# Single-residue changes in a nanobody against a NifU domain protein

The target is the NIF system FeS cluster assembly NifU N-terminal domain-containing protein from Rhabditida.

Target sequence: MAFRLVPSTVRALSCPKVPLVTSTAKYHEKVIDHYENPRNVGALDKNDPNVGTGIVGAPACGDVMKLQIKVDENGKIVDAKFKTFGCGSAIASSSLATEWIRGKTIEYAGSIKNDQIAKELCLPPVKLHCSMLAQDAIEAALKDYKKKQGTKETAAGGESN

Starting nanobody, numbered sequentially along the chain: QVQLVESGGGLVQAGGSLRLSCAASGFTADHYQIWWYRQAPGKEREWVAAIDSKYGHKWYADSVKGRFTISRDNAKNTVYLQMNSLKPEDTAVYYCNVFIMTPEGTEYHYWGQGTQVTVSA

Computed backbone of the complex, before any changes:
């Protein structure tokens, strides 16, 4: 077999090529657990002003995450939900991320980095890009929430001066 | 061994309908995901729709939302893409893709051979 990798990269966007061949990632038991028993699968009302929604992904890489948080008046994440389409590491990363941030402050959620997720799940190096989506999803959800709060305060007359 | 076979493509006039099938065989995983992609000549491959086998949630690209419906027949390991109100810009080779994880934690990705859809004006 002389074929190692003859990529047809011209059709891939900015992501690695979508291969026609079998990928053999082997996962730690924590990934298997989060894949088979994901925490917080579901959705929140994206129109709720207290819900931040992050949708991130690279369809050319086969991963798309939606992560949502509901935040109370004290900045505490009282609910977190996700729906992820992708490989096992993407599903496990979003599952773990929602488990970590639920019950915590938005400041804590904003401090979570992909390398913490990758380390906890013992992800192989080739899967680090998949765990970055969970960090990006949290950041996008927080950004959406903060935008809604800023607009809400401005529209309601920012008397907080 | 795992096989994915797309079928149901063909030639149809604009405004018409087709139903594509993706028949998956050779695995026993309970939790997998099926993605539909399409590729027109000279264009990059783009995703169209996805379905999760376990939780049933579905996702559609904006360009097809409201016109295409993805569904699954649990008994046959077959996923369908119902394509209504077809437009000439829907002309492409349509591919399905599956992600499977074994109980041992080994992940596999498989692509089908594709089925041609041609929508004439």
């Amino acid at each position: 077999m002389a074929f190692r990798l003859v990529p047809s990269t011209v059709r891939a966007l900015s992501c690695p090529k979508v291969p026609l061949v079998t990928s053999t990632a082997k996962y730690h038991e924590k990934v298997i657990d989060h894949y088979e028993n994901p925490r917080n699968v579901g959705a929140l009302d994206k129109n709720d002003p207290n819900v931040g929604t992050g949708i991130v992904g690279a369809p050319a890489c086969g991963d798309v995450m939606k992560l949502q948080i509901k935040v109370d008046e004290n900045g505490k994440i009282v609910d977190a939900k996700f729906k992820t389409f992708g490989c096992g590491s993407a599903i496990a990363s979003s599952s773990l991320a929602t488990e970590w941030i639920r019950g915590k402050t938005i400041e804590y959620a904003g401090s979570i980095k992909n390398d913490q997720i990758a380390k906890e799940l013992c992800l192989p190096p080739v899967k680090l890009h998949c765990s970055m989506l969970a960090q990006d999803a949290i950041e996008a959800a927080l950004k959406d929430y903060k935008k809604k709060q800023g607009t809400k305060e401005t529209a309601a007359g920012g008397e907080s001066n | 061994q795992v096989q994915l076979v797309e079928s149901g493509g063909g030639l149809v006039q604009a405004g018409g309908s087709l139903r594509l099938s993706c028949a998956a065989s050779g695995f026993t995983a309970d939790h997998y995901q099926i993605w539909w992609y399409r590729q027109a000549p000279g264009k990059e491959r783009e995703w169209v729709a996805a379905i999760d086998s376990k939780y049933g949630h579905k996702w559609y690209a904006d360009s097809v939302k409201g016109r295409f419906t993805i569904s699954r027949d649990n008994a046959k390991n077959t996923v369908y893409l119902q394509m209504n109100s077809l437009k000439p810009e829907d002309t492409a080779v349509y591919y399905c893709n599956v992600f499977i994880m074994t109980p041992e934690g080994t992940e596999y990705h498989y692509w089908g051979q594709g089925t041609q859809v041609t929508v004439s004006a």

All structures and binding effects described here are computed predictions, not experimental measurements.

## Glu107Ser

Glu107Ser, in the binder's CDR3, ranks far worse than the starting design. The glutamate lies against target Tyr27 and Cys87, hydrogen-bonds to Tyr27 and the Gly88 backbone, and forms a salt bridge with Lys127, while its main chain pairs with Ala25. With serine, the binder cannot be placed reliably, probably because a short, neutral side chain cannot span this network.

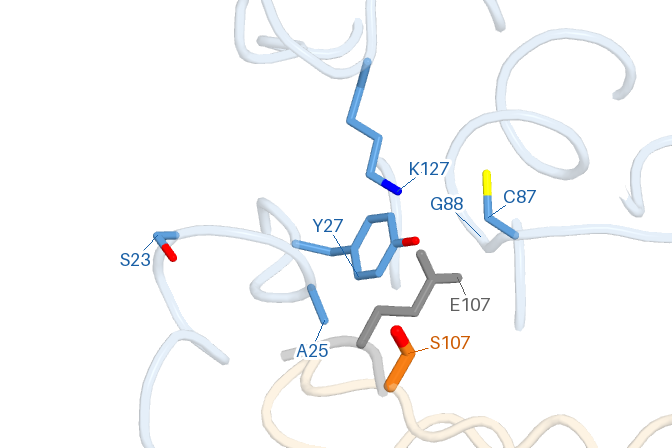
Glu107Ser, with the old side chain in gray, the new one in orange and target residues, including Tyr27, Cys87 and Lys127, in blue. In every panel, a dashed line is a polar contact in that particular model; some don't hold up in repeat predictions, and the text doesn't count them.

## Glu107His

Histidine at the same position is also predicted to be very harmful, leaving no dependable binding mode. It is larger than serine and can form hydrogen bonds, but lacks the negative charge. The two results suggest that the site needs the carboxylate, and Glu107 stays.

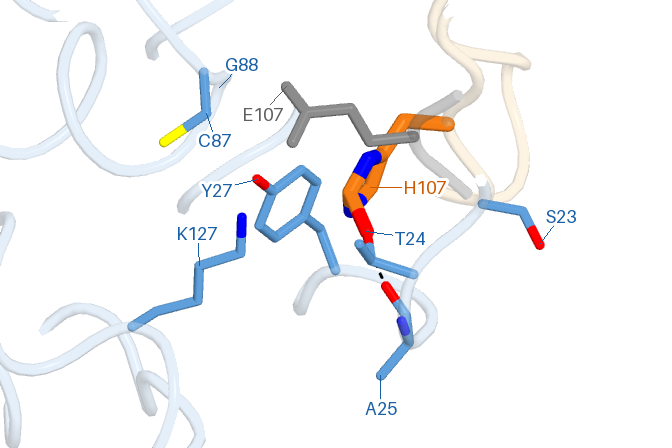
Glu107His beside target Tyr27, Cys87, Gly88 and Lys127.

## Ile51Arg

In CDR2, Ile51Arg is predicted to be harmless, ranking about level with the start. Either side chain only grazes target Phe85, which may explain why a charge is tolerated. Elsewhere, binder Phe99 gains contact with target Tyr35 and Cys87, and binder Glu107 gains a main-chain hydrogen bond to target Thr24. These bring no net benefit, and the change is not kept.

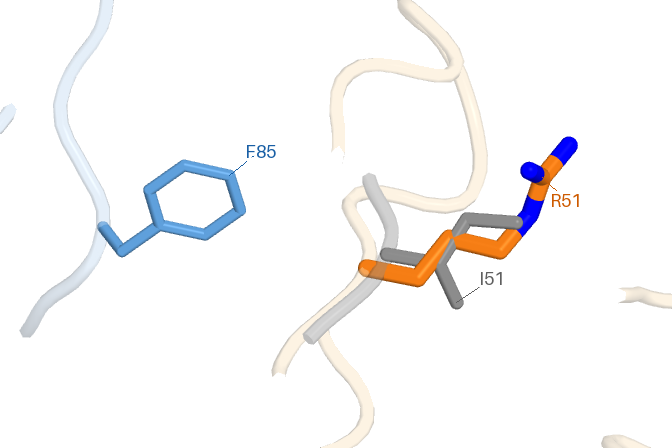
Ile51Arg with target Phe85.

## Pro103Leu

The modelled interface deteriorates with Pro103Leu in CDR3. Proline makes only marginal contact with target Ile32, yet the leucine variant has no well-defined placement. Direct contacts do not explain this, although proline's rigid ring may help hold the loop in shape. Proline is retained.

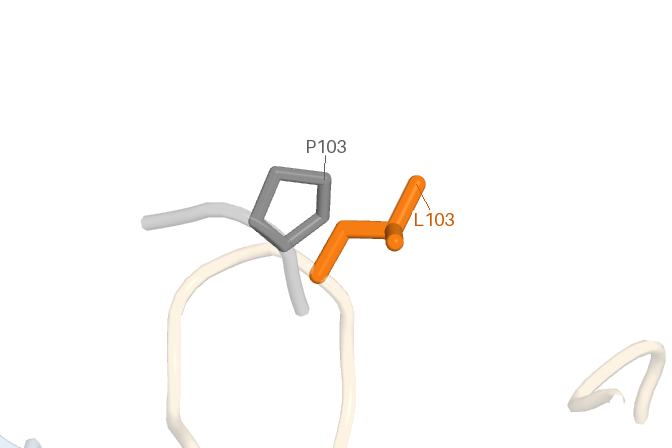
Pro103Leu, with no target residue near enough to be drawn.

## Phe99Thr

Phe99Thr, also in CDR3, ranks better and becomes the best design so far. Phenylalanine only brushes target Gly62, Gly86 and Cys87, and threonine has similarly faint contact with Tyr35. However, the binder shifts: its framework Trp47 meets target Gly62, and its Glu107 gains backbone hydrogen bonding to target Thr24. The benefit therefore seems indirect, as though removing a bulky ring lets other residues settle more favorably.

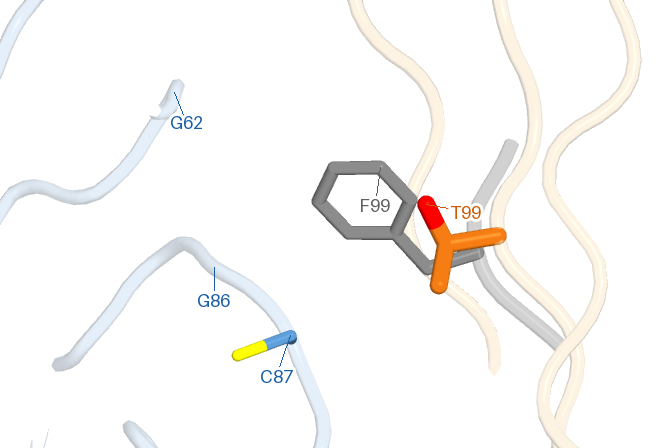
Phe99Thr near target Gly62, Gly86 and Cys87.

## Asp52Ser

Added to the Thr99 design, the CDR2 change Asp52Ser ranks far worse and is discarded. Aspartate scarcely reaches target Phe85, but with serine the binding mode becomes uncertain. So slight a contact cannot account for the loss; a role in organizing CDR2 is one possibility.

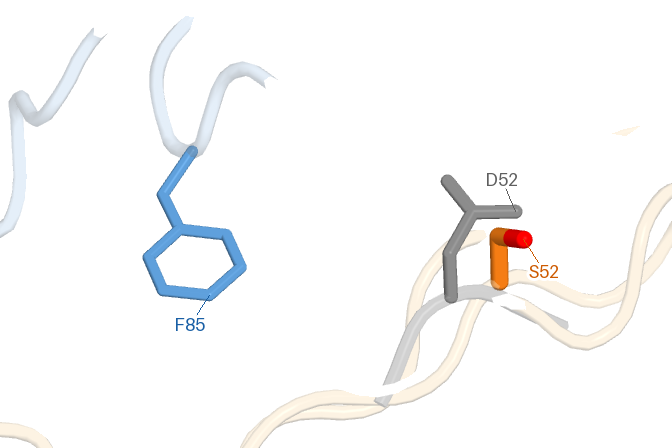
Asp52Ser with target Phe85.

## Thr106Gln

The modelled interface improves with Thr106Gln in CDR3. Threonine skims target Ser23, Thr24 and Lys26, whereas glutamine rests against Lys26. Its longer polar side chain plausibly reaches this target loop more easily, outweighing the loss of a backbone hydrogen bond between binder Glu107 and target Thr24. Gln106 joins Thr99 in the best design so far.

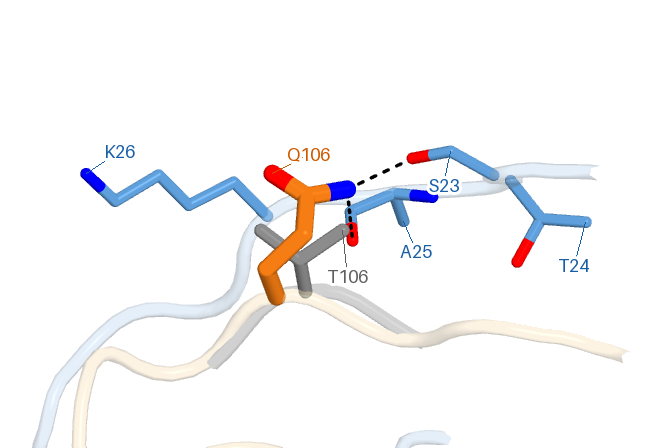
Thr106Gln alongside target Ser23, Thr24, Ala25 and Lys26.

## Tyr55Val

Tyr55Val in CDR2 is predicted to be strongly harmful. The tyrosine covers target loop residues Pro38 and Val41, while valine reaches only Val41. Binder Lys54 gains a hydrogen bond to the target Glu36 backbone, and binder His57 meets Val41, but these do not compensate. Aromatic rings pack well against proline, so losing Pro38 may contribute. Tyrosine stays.

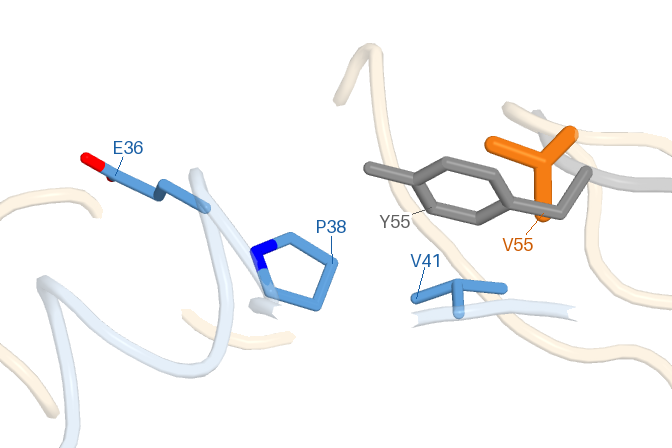
Tyr55Val with target Glu36, Pro38 and Val41.

## Tyr110Arg

The ranking is essentially unchanged by Tyr110Arg in CDR3. Tyrosine lies against target Val21, whereas arginine finds no stable partner. Binder Trp47 and Tyr108 also lose contact with target Val64 and Ser23, respectively, and binder Glu107 loses its main-chain bond to target Thr24. These contacts appear dispensable in this setting, but the change offers no gain and is not carried forward.

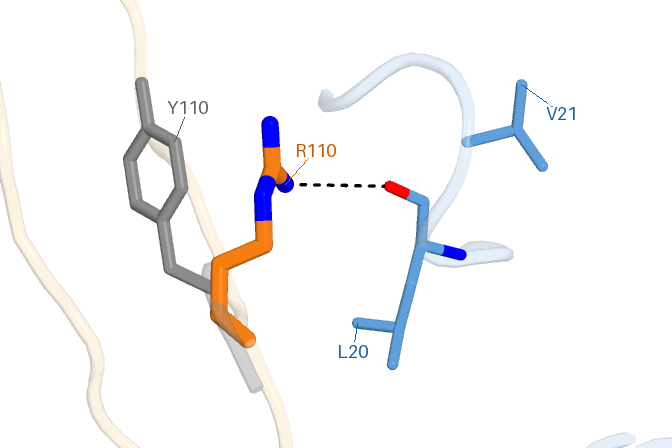
Tyr110Arg beside target Leu20 and Val21.

## Met101Trp

Met101Trp in CDR3 ranks far worse than the best design so far and is dropped. Methionine nestles among target Tyr27, Ile32 and Tyr35; with tryptophan, no reliable complex emerges. A flexible hydrophobic chain can probably adapt to this patch in a way that a large, rigid ring system cannot.

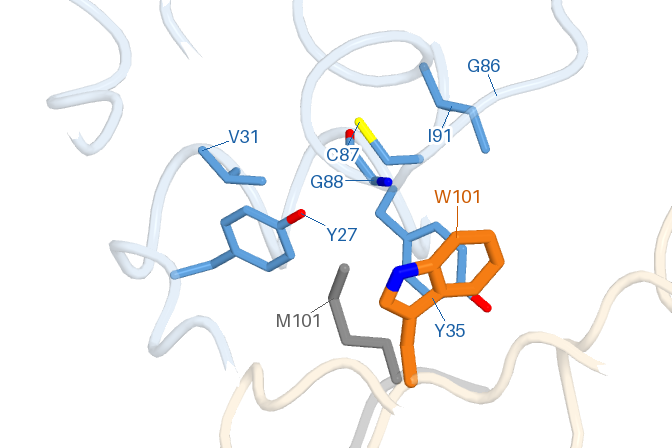
Met101Trp among target Tyr27, Val31, Tyr35, Cys87 and Ile91.

## Gly105Trp

With Gly105Trp in CDR3, the modelled interface deteriorates sharply. Glycine makes a main-chain hydrogen bond with target Tyr27, and the variant cannot be positioned with confidence. Such a close approach of two backbones may leave little room for a large side chain, and glycine is kept.

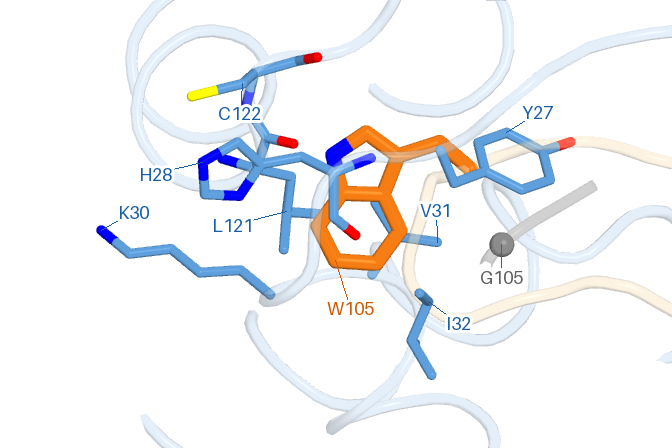
Gly105Trp laid onto the earlier design's pose, near target Tyr27, His28, Val31 and Ile32.

## Gly105Tyr

Gly105Tyr likewise ranks far worse. The arrangement that bonds glycine to target Tyr27 again gives way to an uncertain placement. Either crowding or a need for glycine's unusual backbone freedom would fit both steps, though small replacements remain untested. Gly105 stays.

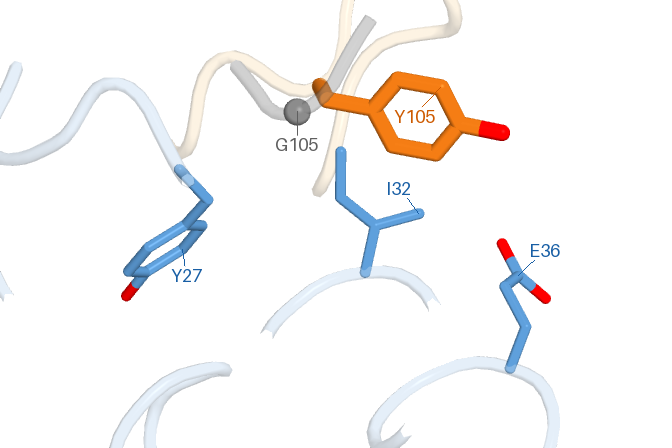
Gly105Tyr with target Tyr27, Ile32 and Glu36.

## Asp52Asn

Asp52Asn in CDR2 is predicted to be very harmful and is not adopted. Asparagine nearly matches aspartate in shape, yet like serine it leaves the binding mode unresolved. Both replacements remove the negative charge, suggesting that the carboxylate matters, although the faint contact with target Phe85 does not reveal why.

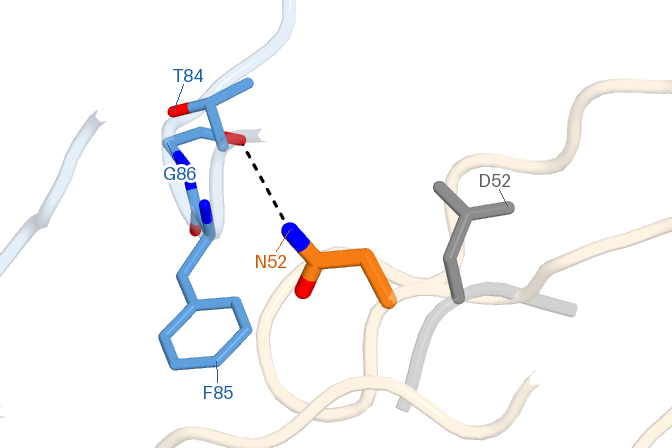
Asp52Asn near target Thr84, Phe85 and Gly86.

## Tyr55Trp

Tyr55Trp in CDR2 ranks far worse, so tyrosine is again retained. Both rings lie against target Pro38 and Val41, leaving the loss unexplained by contacts. Together with the valine result, this suggests that tyrosine's particular shape or hydroxyl matters more than hydrophobic bulk.

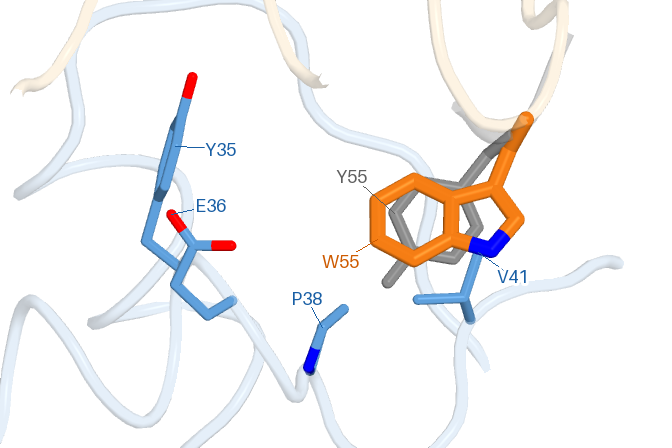
Tyr55Trp with target Tyr35, Glu36, Pro38 and Val41.

## His57Tyr

His57Tyr in CDR2 is predicted to be helpful. Histidine contacts Lys83 and Phe85 on a target strand. Tyrosine keeps both, extends to Val41 and Thr84, and hydrogen-bonds to the Thr84 backbone. A longer aromatic side chain with a polar tip appears well suited to a site offering both packing surface and an accessible backbone. Tyr57 enters the best design so far.

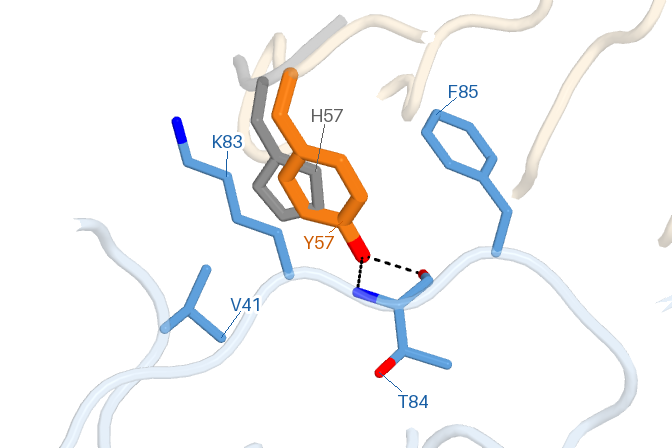
His57Tyr beside target Val41, Lys83, Thr84 and Phe85.

## Glu104Gly

Glu104Gly in CDR3 is predicted to be harmless, with about the same ranking. Glutamate and glycine both make only glancing contact with target Lys26, Tyr27 and Ile32, so this acidic side chain seems to contribute little. The change is not kept.

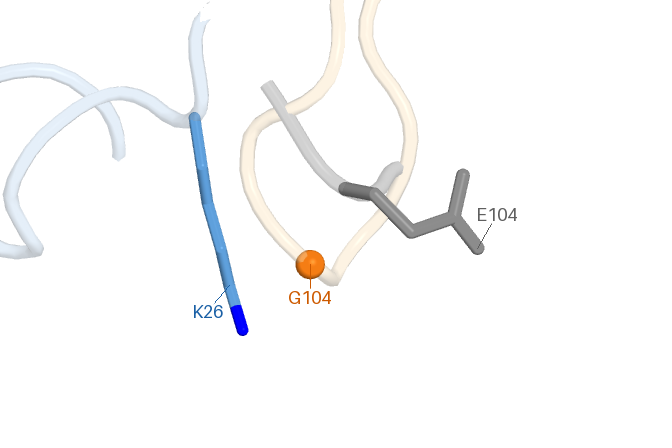
Glu104Gly with target Lys26.

## The design with Phe99Thr, Thr106Gln and His57Tyr

The best design overall combines these three changes. It ranks far better than the start, and its interface is predicted with confidence.

Final sequence: QVQLVESGGGLVQAGGSLRLSCAASGFTADHYQIWWYRQAPGKEREWVAAIDSKYGYKWYADSVKGRFTISRDNAKNTVYLQMNSLKPEDTAVYYCNVTIMTPEGQEYHYWGQGTQVTVSA

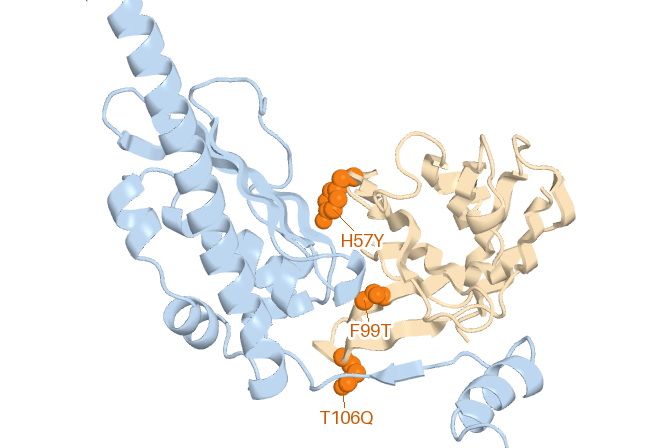
The whole final complex, with the target in pale blue, the binder in pale orange and side chains that differ from the start as orange spheres.

## What the predictions favor against this target

The predictions favor a binder that surrounds target Phe85 with largely aromatic packing, here from Trp35, Ala50, Tyr57 and Trp59. Polar groups that reach the neighboring target backbone complement this: binder Gln33 bonds to Thr84 and Gly86, and binder Tyr57 to Thr84. Against target Pro38 and Val41, tyrosine at binder position 55 is preferred to valine or tryptophan.

Around target Tyr27, the favored CDR3 has glutamate at 107 for hydrogen bonding, flexible methionine at 101 for packing, and glycine at 105 for a close backbone approach. The smaller threonine is preferred at 99 and the longer glutamine at 106, which in the final model bonds to the target Thr24 backbone. Binder Glu107, His109 and Trp111 extend the interface by main-chain pairing with target Thr24, Thr22 and Leu20, respectively.

The predictions argue against large aromatic replacements at binder positions 101 and 105, removing the carboxylate at 52 or 107, and exchanging Pro103 for leucine. Positions 51, 104 and 110 tolerate the changes tried, without benefit. Sparse contact alone does not mark a residue as free to change: binder Asp52 and Pro103 hardly meet the target, yet every replacement tried there is predicted to be harmful.